# Design review: a helical minibinder against an aldehyde-activating protein

The starting design was a 64-residue minibinder with four helices, modelled with its fourth helix and C-terminus lying against an aldehyde-activating protein from Alphaproteobacteria. All structures and binding effects here are predictions, and experiments might show otherwise.

Target sequence, possibly one domain of the protein: MQDMKHGKLGGCRCGQVRFQAKPPVLLTMACHCKGCQRMTASAFSLSEMYAGANFELLSGNPVQGGMKASPVHYVCPECSSWVYTKVSSTIGDFINVRATMFDAPDQSPPFLETCTAEKLDWVEIGAPHAYEKFPPHEKFSGLIQEFMARST

Starting binder sequence: NNLTEEQALERLIEVGKEYLGDTPGQEASVRRQYEEDAEFLREALAKGPEAAAEALEYIMIVSQ

In silico complex, binder last:
């Protein structure tokens, strides 16, 4: 009974950083930009966006990785896993959790692709929304509303 | 409105320092964001520094 109200659990490769993220997920995204390719050593980053209040660090001491800037990319200092990114902004405080850091990753494809102009040519994700750069600012809240309506 | 690419970038770097943080990493981040979408950021800058800061923040949310 107690565990039925806990968030989804996850952590870094070595297990020192552990976290939980409580629903709802606001968006799921794949970002194809070169920065994300470099941070992941892969074709793109996968993330699940949460309100900051829905994320809880359970153990470990993640440190800032990537650039010393906003947004703050948190990595495990021992294994270098990129675990989450913290964004504090005028439209809200968000945590983007790297989707594959969950113990049981969501098997659904991401809802939104950004920066497809920088995508590796052989990658095909097929998200319902894809942008060469990013969605127009005025459409962002509508994308969140559409995603959440589909997910509930 | 008639800023060169260099002038616009310098102004956006100043906005980033004031609103997001005065670090070498933040300046480098603003430079990368400008390379990704100069037109969007220049349009926002033309509306003022607060609009430019909001545009930088938006890119941060959607490009990670």
């Amino acid at each position: 009974m107690q565990d039925m109200k806990h968030g989804k659990l996850g952590g870094c490769r070595c297990g020192q950083v552990r976290f939980q993220a409580k629903p709802p997920v606001l968006l799921t995204m794949a970002c194809h930009c070169k920065g994300c390719q470099r941070m992941t050593a892969s074709a793109f980053s996968l993330s699940e966006m949460y309100a900051g209040a829905n994320f809880e660090l359970l153990s470990g001491n993640p440190v800032q990785g990537g650039m010393k800037a906003s947004p703050v990319h948190y990595v495990c200092p021992e294994c270098s896993s990129w675990v989450y990114t913290k964004v504090s902004s005028t439209i809200g405080d968000f945590i983007n959790v790297r989707a594959t850091m969950f113990d049981a990753p969501d098997q659904s494809p991401p809802f939104l692709e950004t920066c497809t102009a920088e995508k590796l040519d052989w990658v095909e994700i097929g998200a319902p929304h894809a942008y060469e750069k990013f969605p127009p600012h005025e459409k962002f809240s509508g994308l969140i509303q559409e995603f959440m309506a589909r997910s509930t | 409105n008639n800023l060169t690419e260099e002038q616009a970038l310098e102004r956006l770097i100043e906005v980033g320092k004031e609103y997001l943080g005065d670090t070498p990493g933040q300046e480098a981040s603003v430079r990368r964001q400008y390379e990704e979408d100069a037109e969007f950021l220049r349009e926002a800058l033309a509306k003022g520094p607060e609009a430019a800061a909001e545009a930088l923040e938006y890119i941060m949310i959607v490009s990670q």

On binder helix 4, Y58, I61 and V62 gathered around target F140, E57 hydrogen-bonded to target T90, and M60 rested on target S70 and P71. The terminal Q64 made hydrogen bonds to the target's strands. Binder D37, F40 and I59 met target F134, and D37 also formed a salt bridge with target K133. Binder E36 lay near target E118, while T23 and Q26 bonded to the target's K68–S70 backbone.

Each round was built on, and compared with, the best design so far, called the reference. Replacements always refer to the binder.

## Helix 4 and the C-terminus

In round 1, D37→K + E54→H + M60→Q + Q64→R scored below the starting design. No reliable bound arrangement emerged, so the new contacts are unknown. Lysine at 37 would face target K133 with a like charge in place of a salt bridge, a plausible cost that cannot be separated from the other replacements.

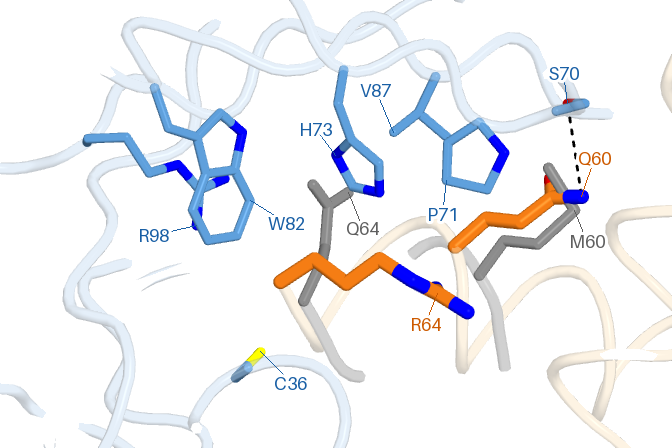
Q64→R and M60→Q near target S70, P71, W82 and R98, with old side chains gray, new ones orange and target residues blue. Dashes in these pictures mark polar contacts in a single prediction; only those that persist from model to model count as bonds in the text.

Round 2 tried E57→H + S63→V, and predicted affinity was lower. E57 had bonded to target T90, while S63 had only grazed the target's cysteines, including C31 and C115. The variant's placement was uncertain, leaving lost hydrogen bonds and crowding by the branched valine as possible explanations.

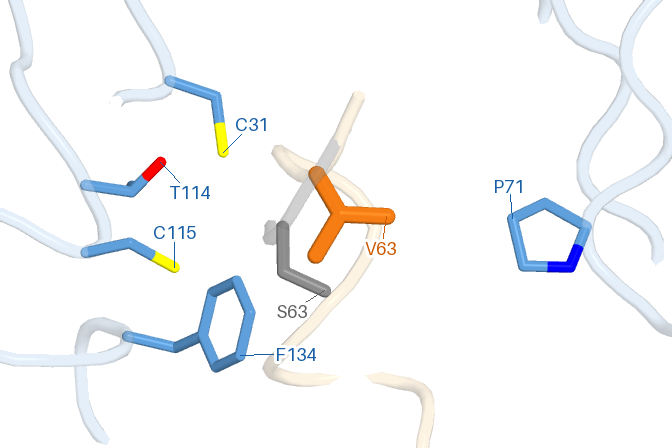
S63→V beside target C31, T114, C115 and F134.

Round 3, E36→D + Y58→F + I61→L + Q64→I, scored level with the reference. Binder D36 stayed near the like charge of target E118 but gained a backbone bond to target K133. F58 kept the ring packing without tyrosine's hydrogen bonds, L61 traded target I91 for M49 and V87, and I64 exchanged polar bonds for wider packing. Gains and losses may have cancelled, and the start remained the reference.

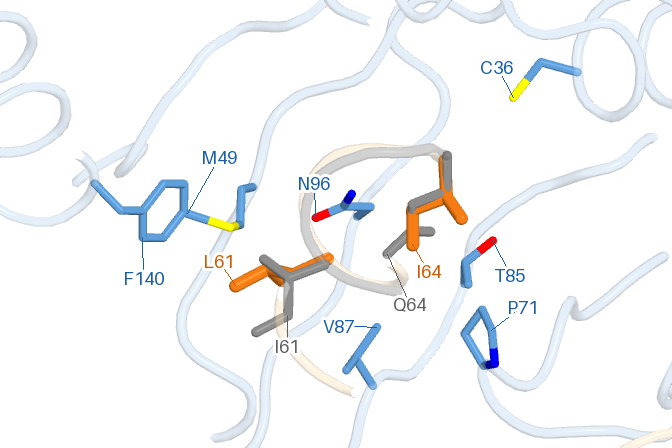
Q64→I and I61→L among target M49, P71, T85, V87, N96 and F140.

## Contacts with the target's loops

With N2→E + Q26→I in round 4, predicted affinity was essentially unchanged, and neither was kept. Position 2 made no lasting contact in either form. I26 let go of target A69 and S70, but binder S29 took up a bond to the S70 backbone, perhaps compensating.

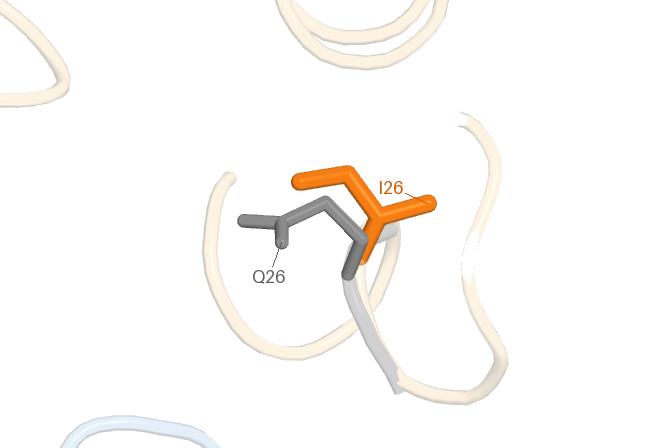
Q26→I, with the old binder overlaid on the new pose and no target residue near enough to draw.

The calculation disfavored round 5, D37→E + E57→D + I59→V + I61→L. All four preserved chemical character, yet the complex could not be modelled with confidence. Altering the acids' reach may have disturbed their bonds to target K133 and T90.

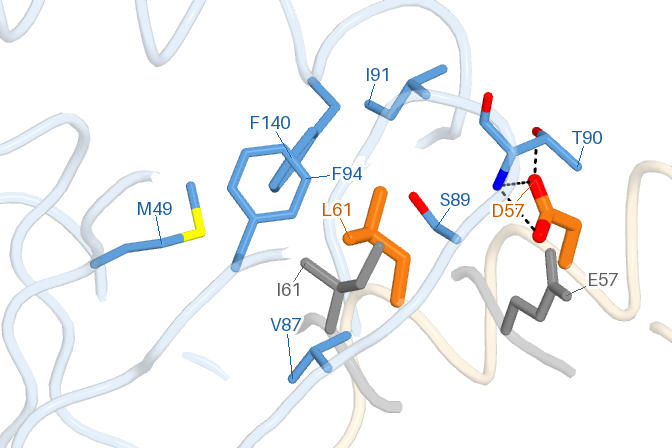
I61→L and E57→D near target V87, S89, T90, F94 and F140.

Round 6, D37→I + F40→L, was expected to give a weaker binder. Both original residues had leaned on target F134. No dependable structure showed what followed, but the pair removed an aromatic neighbor of that ring and the charged partner of target K133.

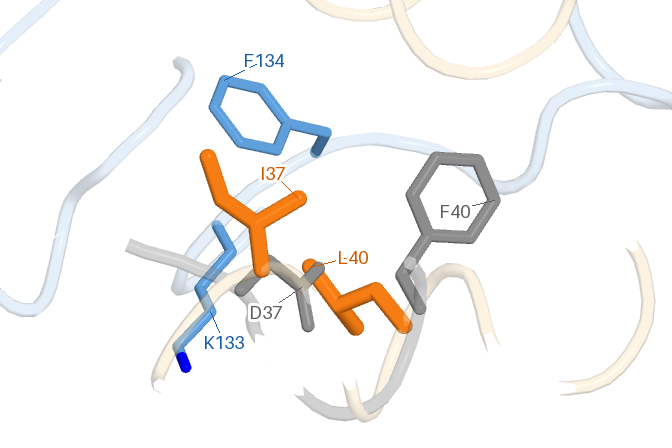
F40→L and D37→I beside target K133 and F134.

In round 7, M60→Q + I61→L scored below the reference, again without a settled binding position. Leucine at 61 had been tolerated in round 3, so suspicion falls more on the polar glutamine, which may suit target P71 less well than methionine did.

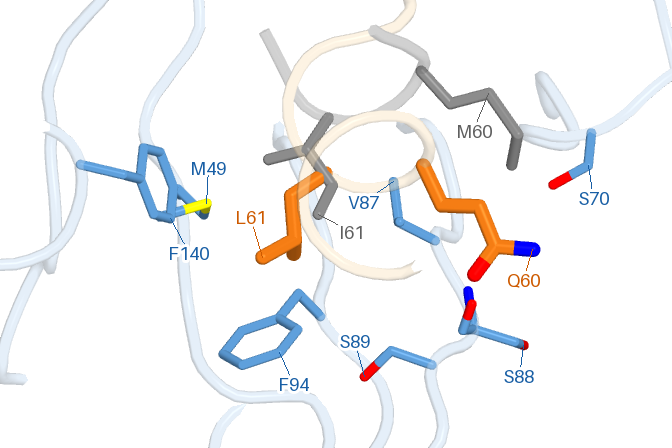
I61→L and M60→Q near target M49, S70, V87, F94 and F140.

## The face of helix 2

Round 8 introduced Q33→Y + E36→I, and predicted affinity was far higher. Glutamate at 36 had sat near the like charge of target E118, whereas isoleucine packed against target C115, K133 and F134. Binder R32 now formed a salt bridge with E118. Position 33 went from no stable contact to brushing target S70 and P71. Exchanging repulsion for hydrophobic packing is the likeliest explanation, although neither replacement was tested alone. Both entered the reference.

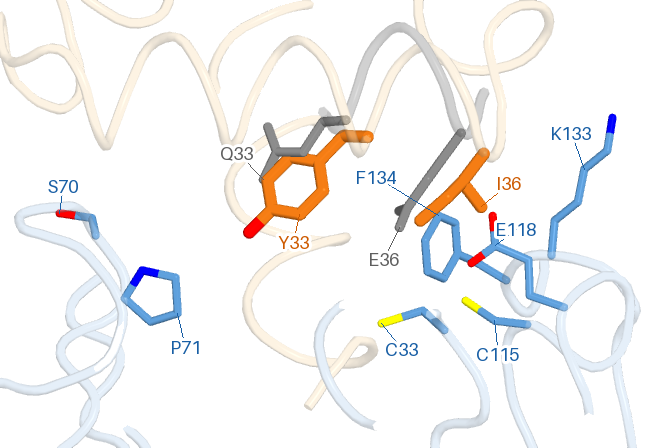
E36→I and Q33→Y with target S70, P71, C115, E118, K133 and F134.

G25→S, alone in round 9, scored about the same as the new reference and was not retained. Serine settled against target M67 and K68, which glycine had only skimmed, but the closer contact brought no evident benefit.

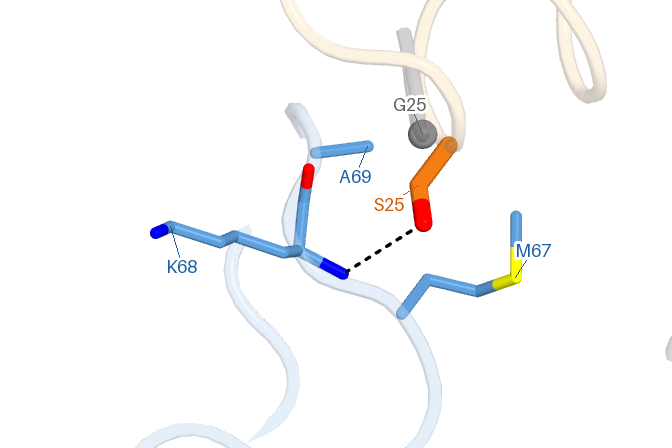
G25→S beside target M67, K68 and A69.

## The aromatic patch and the nearby cysteines

Round 10, Y58→L + V62→M, was disfavored. M62 preserved valine's contacts, including the backbone bond to target T114. L58 still reached target H137 and F140 but lost the packing against P135 and P136 and the hydrogen bond to P135. That points to the missing tyrosine as the probable cost, since aromatic rings lie well against prolines.

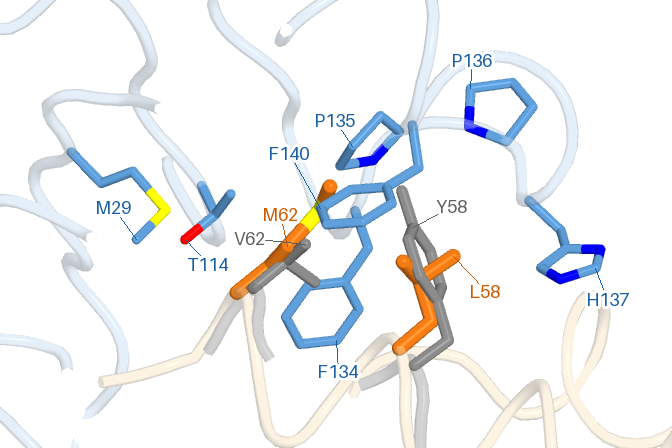
V62→M and Y58→L against target T114, F134, P135, P136, H137 and F140.

In round 11, G25→S + R32→Y + E57→N + S63→F scored far below the reference. S25 behaved as before. Y32 replaced the salt bridge to target E118 with a hydrogen bond and reached target C33 and K34, while N57 lost the bonds to target T90. F63 moved against target C31, C33 and C115 as binder I36 lost C115. The bulky ring may have displaced useful packing, compounding the polar losses.

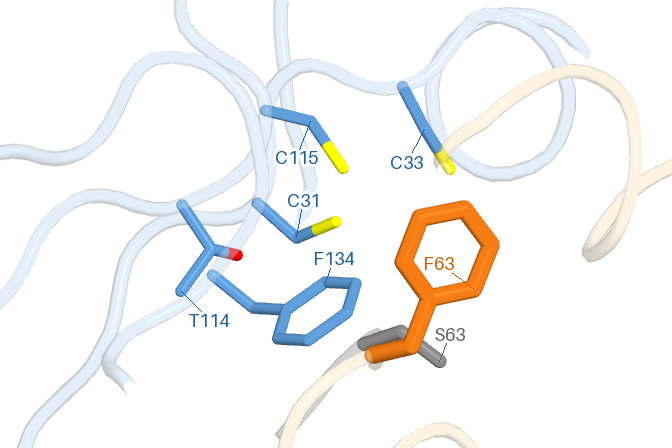
S63→F among target C31, C33, T114, C115 and F134.

Round 12 combined R32→K + F40→L + E57→R + Y58→R and lowered predicted affinity. K32 kept the charge but not the bridge to target E118. R57 lost the bonds to target T90, and R58 left the target's prolines and F140 for I91 and H137. Position 40 made only glancing contact before and after. Several of these changes could have contributed.

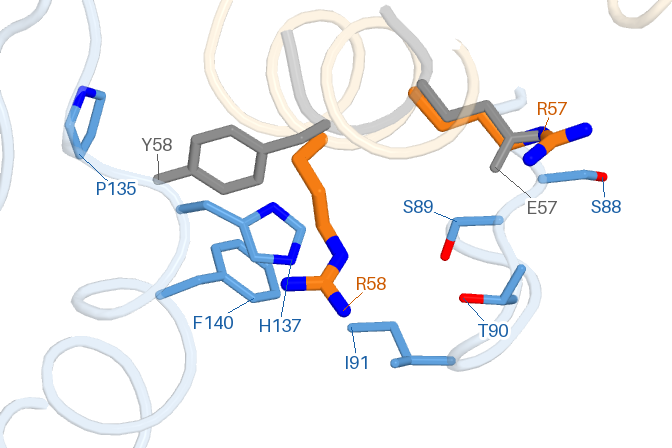
Y58→R and E57→R near target S89, T90, I91, P135, H137 and F140.

Round 13, I36→G + Q64→A, was expected to be a much weaker binder. Glycine gave up most of isoleucine's packing, and binder D37 lost its bridge to target K133. A64 kept a backbone bond to target R98 but lost S45 and T85. Because position 64 had accepted another side chain in round 3, the result suggests that position 36 needed hydrophobic bulk as well as freedom from negative charge.

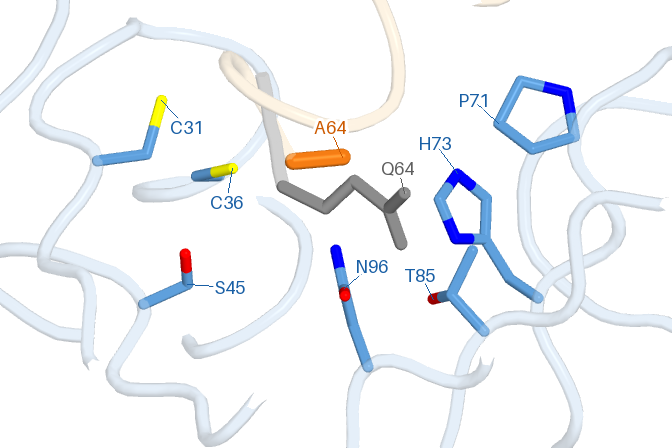
Q64→A near target S45, P71, H73, T85 and N96.

## Around target F134 and the interface rim

In round 14, I59→A scored far above the reference and was carried forward. Alanine still touched target F134, and binder Y33 and F40 now packed against it too. Binder D37 exchanged its salt bridge for a hydrogen bond to the F134 backbone. The gain belongs to this single replacement, and the smaller side chain probably let its neighbors close around the ring. Alanine's preference for helices may also have helped.

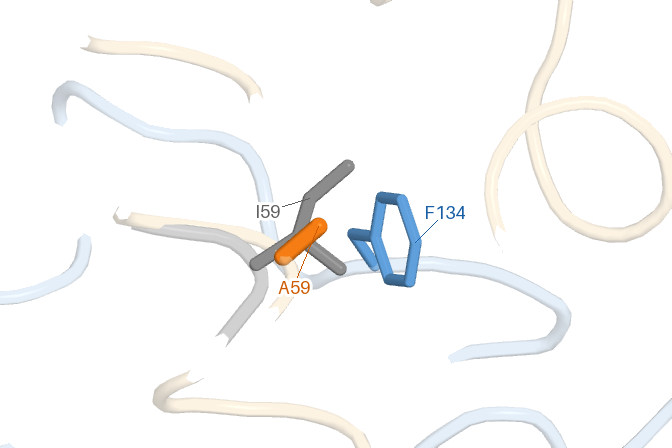
I59→A beside target F134.

For Y58→V + S63→I in round 15, predicted affinity was far lower. Valine retained only faint contact with target P135 and H137, losing tyrosine's broad packing and hydrogen bonds. I63 added target C31, while binder V62 lost target F134. Both replacements resembled earlier disfavored ones, removing the ring at 58 and enlarging 63, so their shares are unclear.

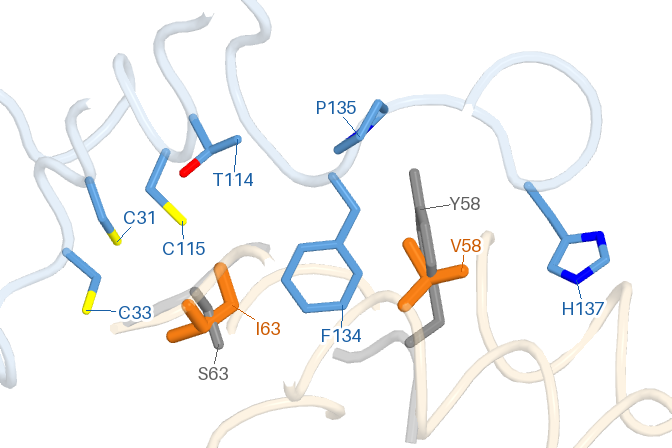
S63→I and Y58→V near target C31, C115, F134, P135 and H137.

Round 16, L20→F + Y33→F + F40→Y + E57→R, was favored by the calculation and became the reference. F20 packed against target S70, where L20 had made a backbone bond, and F33 stayed on target F134. Y40 kept its ring contacts and added a hydrogen bond to target H137. R57 gave up target T90 for a bond to the S88 backbone. The new hydroxyl at 40 is a plausible contributor, but no replacement was isolated.

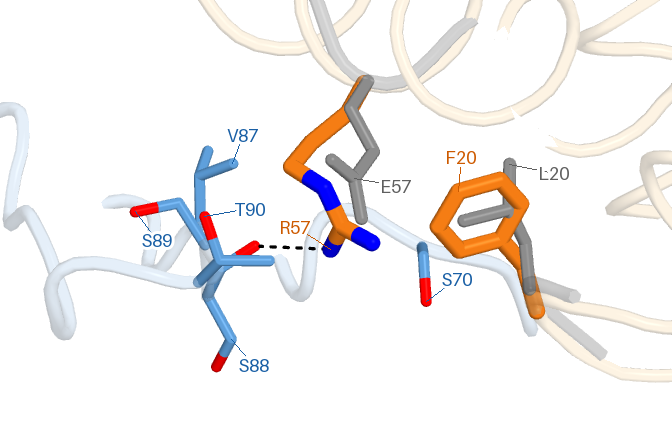
E57→R and L20→F near target S70, S88, S89 and T90.

## What the target asks of a binder

The round 16 design was the best overall, scoring far above the start with a confidently modelled interface. It carried L20→F + Q33→F + E36→I + F40→Y + E57→R + I59→A.

Final binder sequence: NNLTEEQALERLIEVGKEYFGDTPGQEASVRRFYEIDAEYLREALAKGPEAAAEALRYAMIVSQ

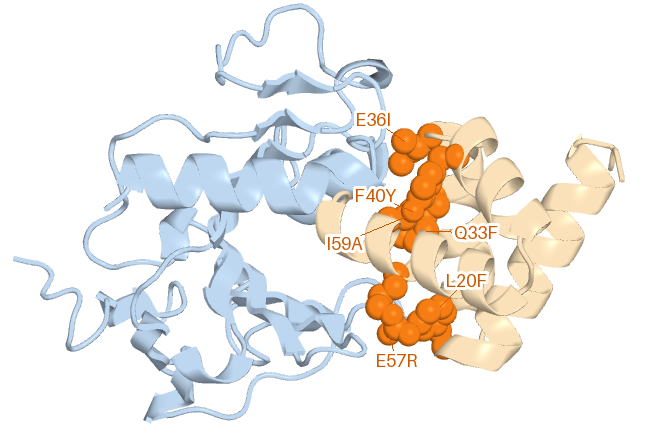
The final complex, with the target pale blue, the binder pale orange and side chains that differ from the start as orange spheres.

The predictions favored a close hydrophobic fit around target F134, with isoleucine at binder position 36, aromatic rings at 33 and 40, and a small alanine at 59. Along target P135 to F140, they favored an aromatic residue at binder position 58 beside aliphatic ones at 61 and 62. The best design also kept binder R32 paired with target E118, along with its own D37, M60 and a small serine at 63, though the evidence for these came from combined replacements. Position 57 was compatible with long side chains of either charge, and changes at 25 and 26 made little difference.

The calculations argued against an acid or glycine at 36, a nonaromatic residue at 40 or 58, glutamine at 60, and added bulk at 63.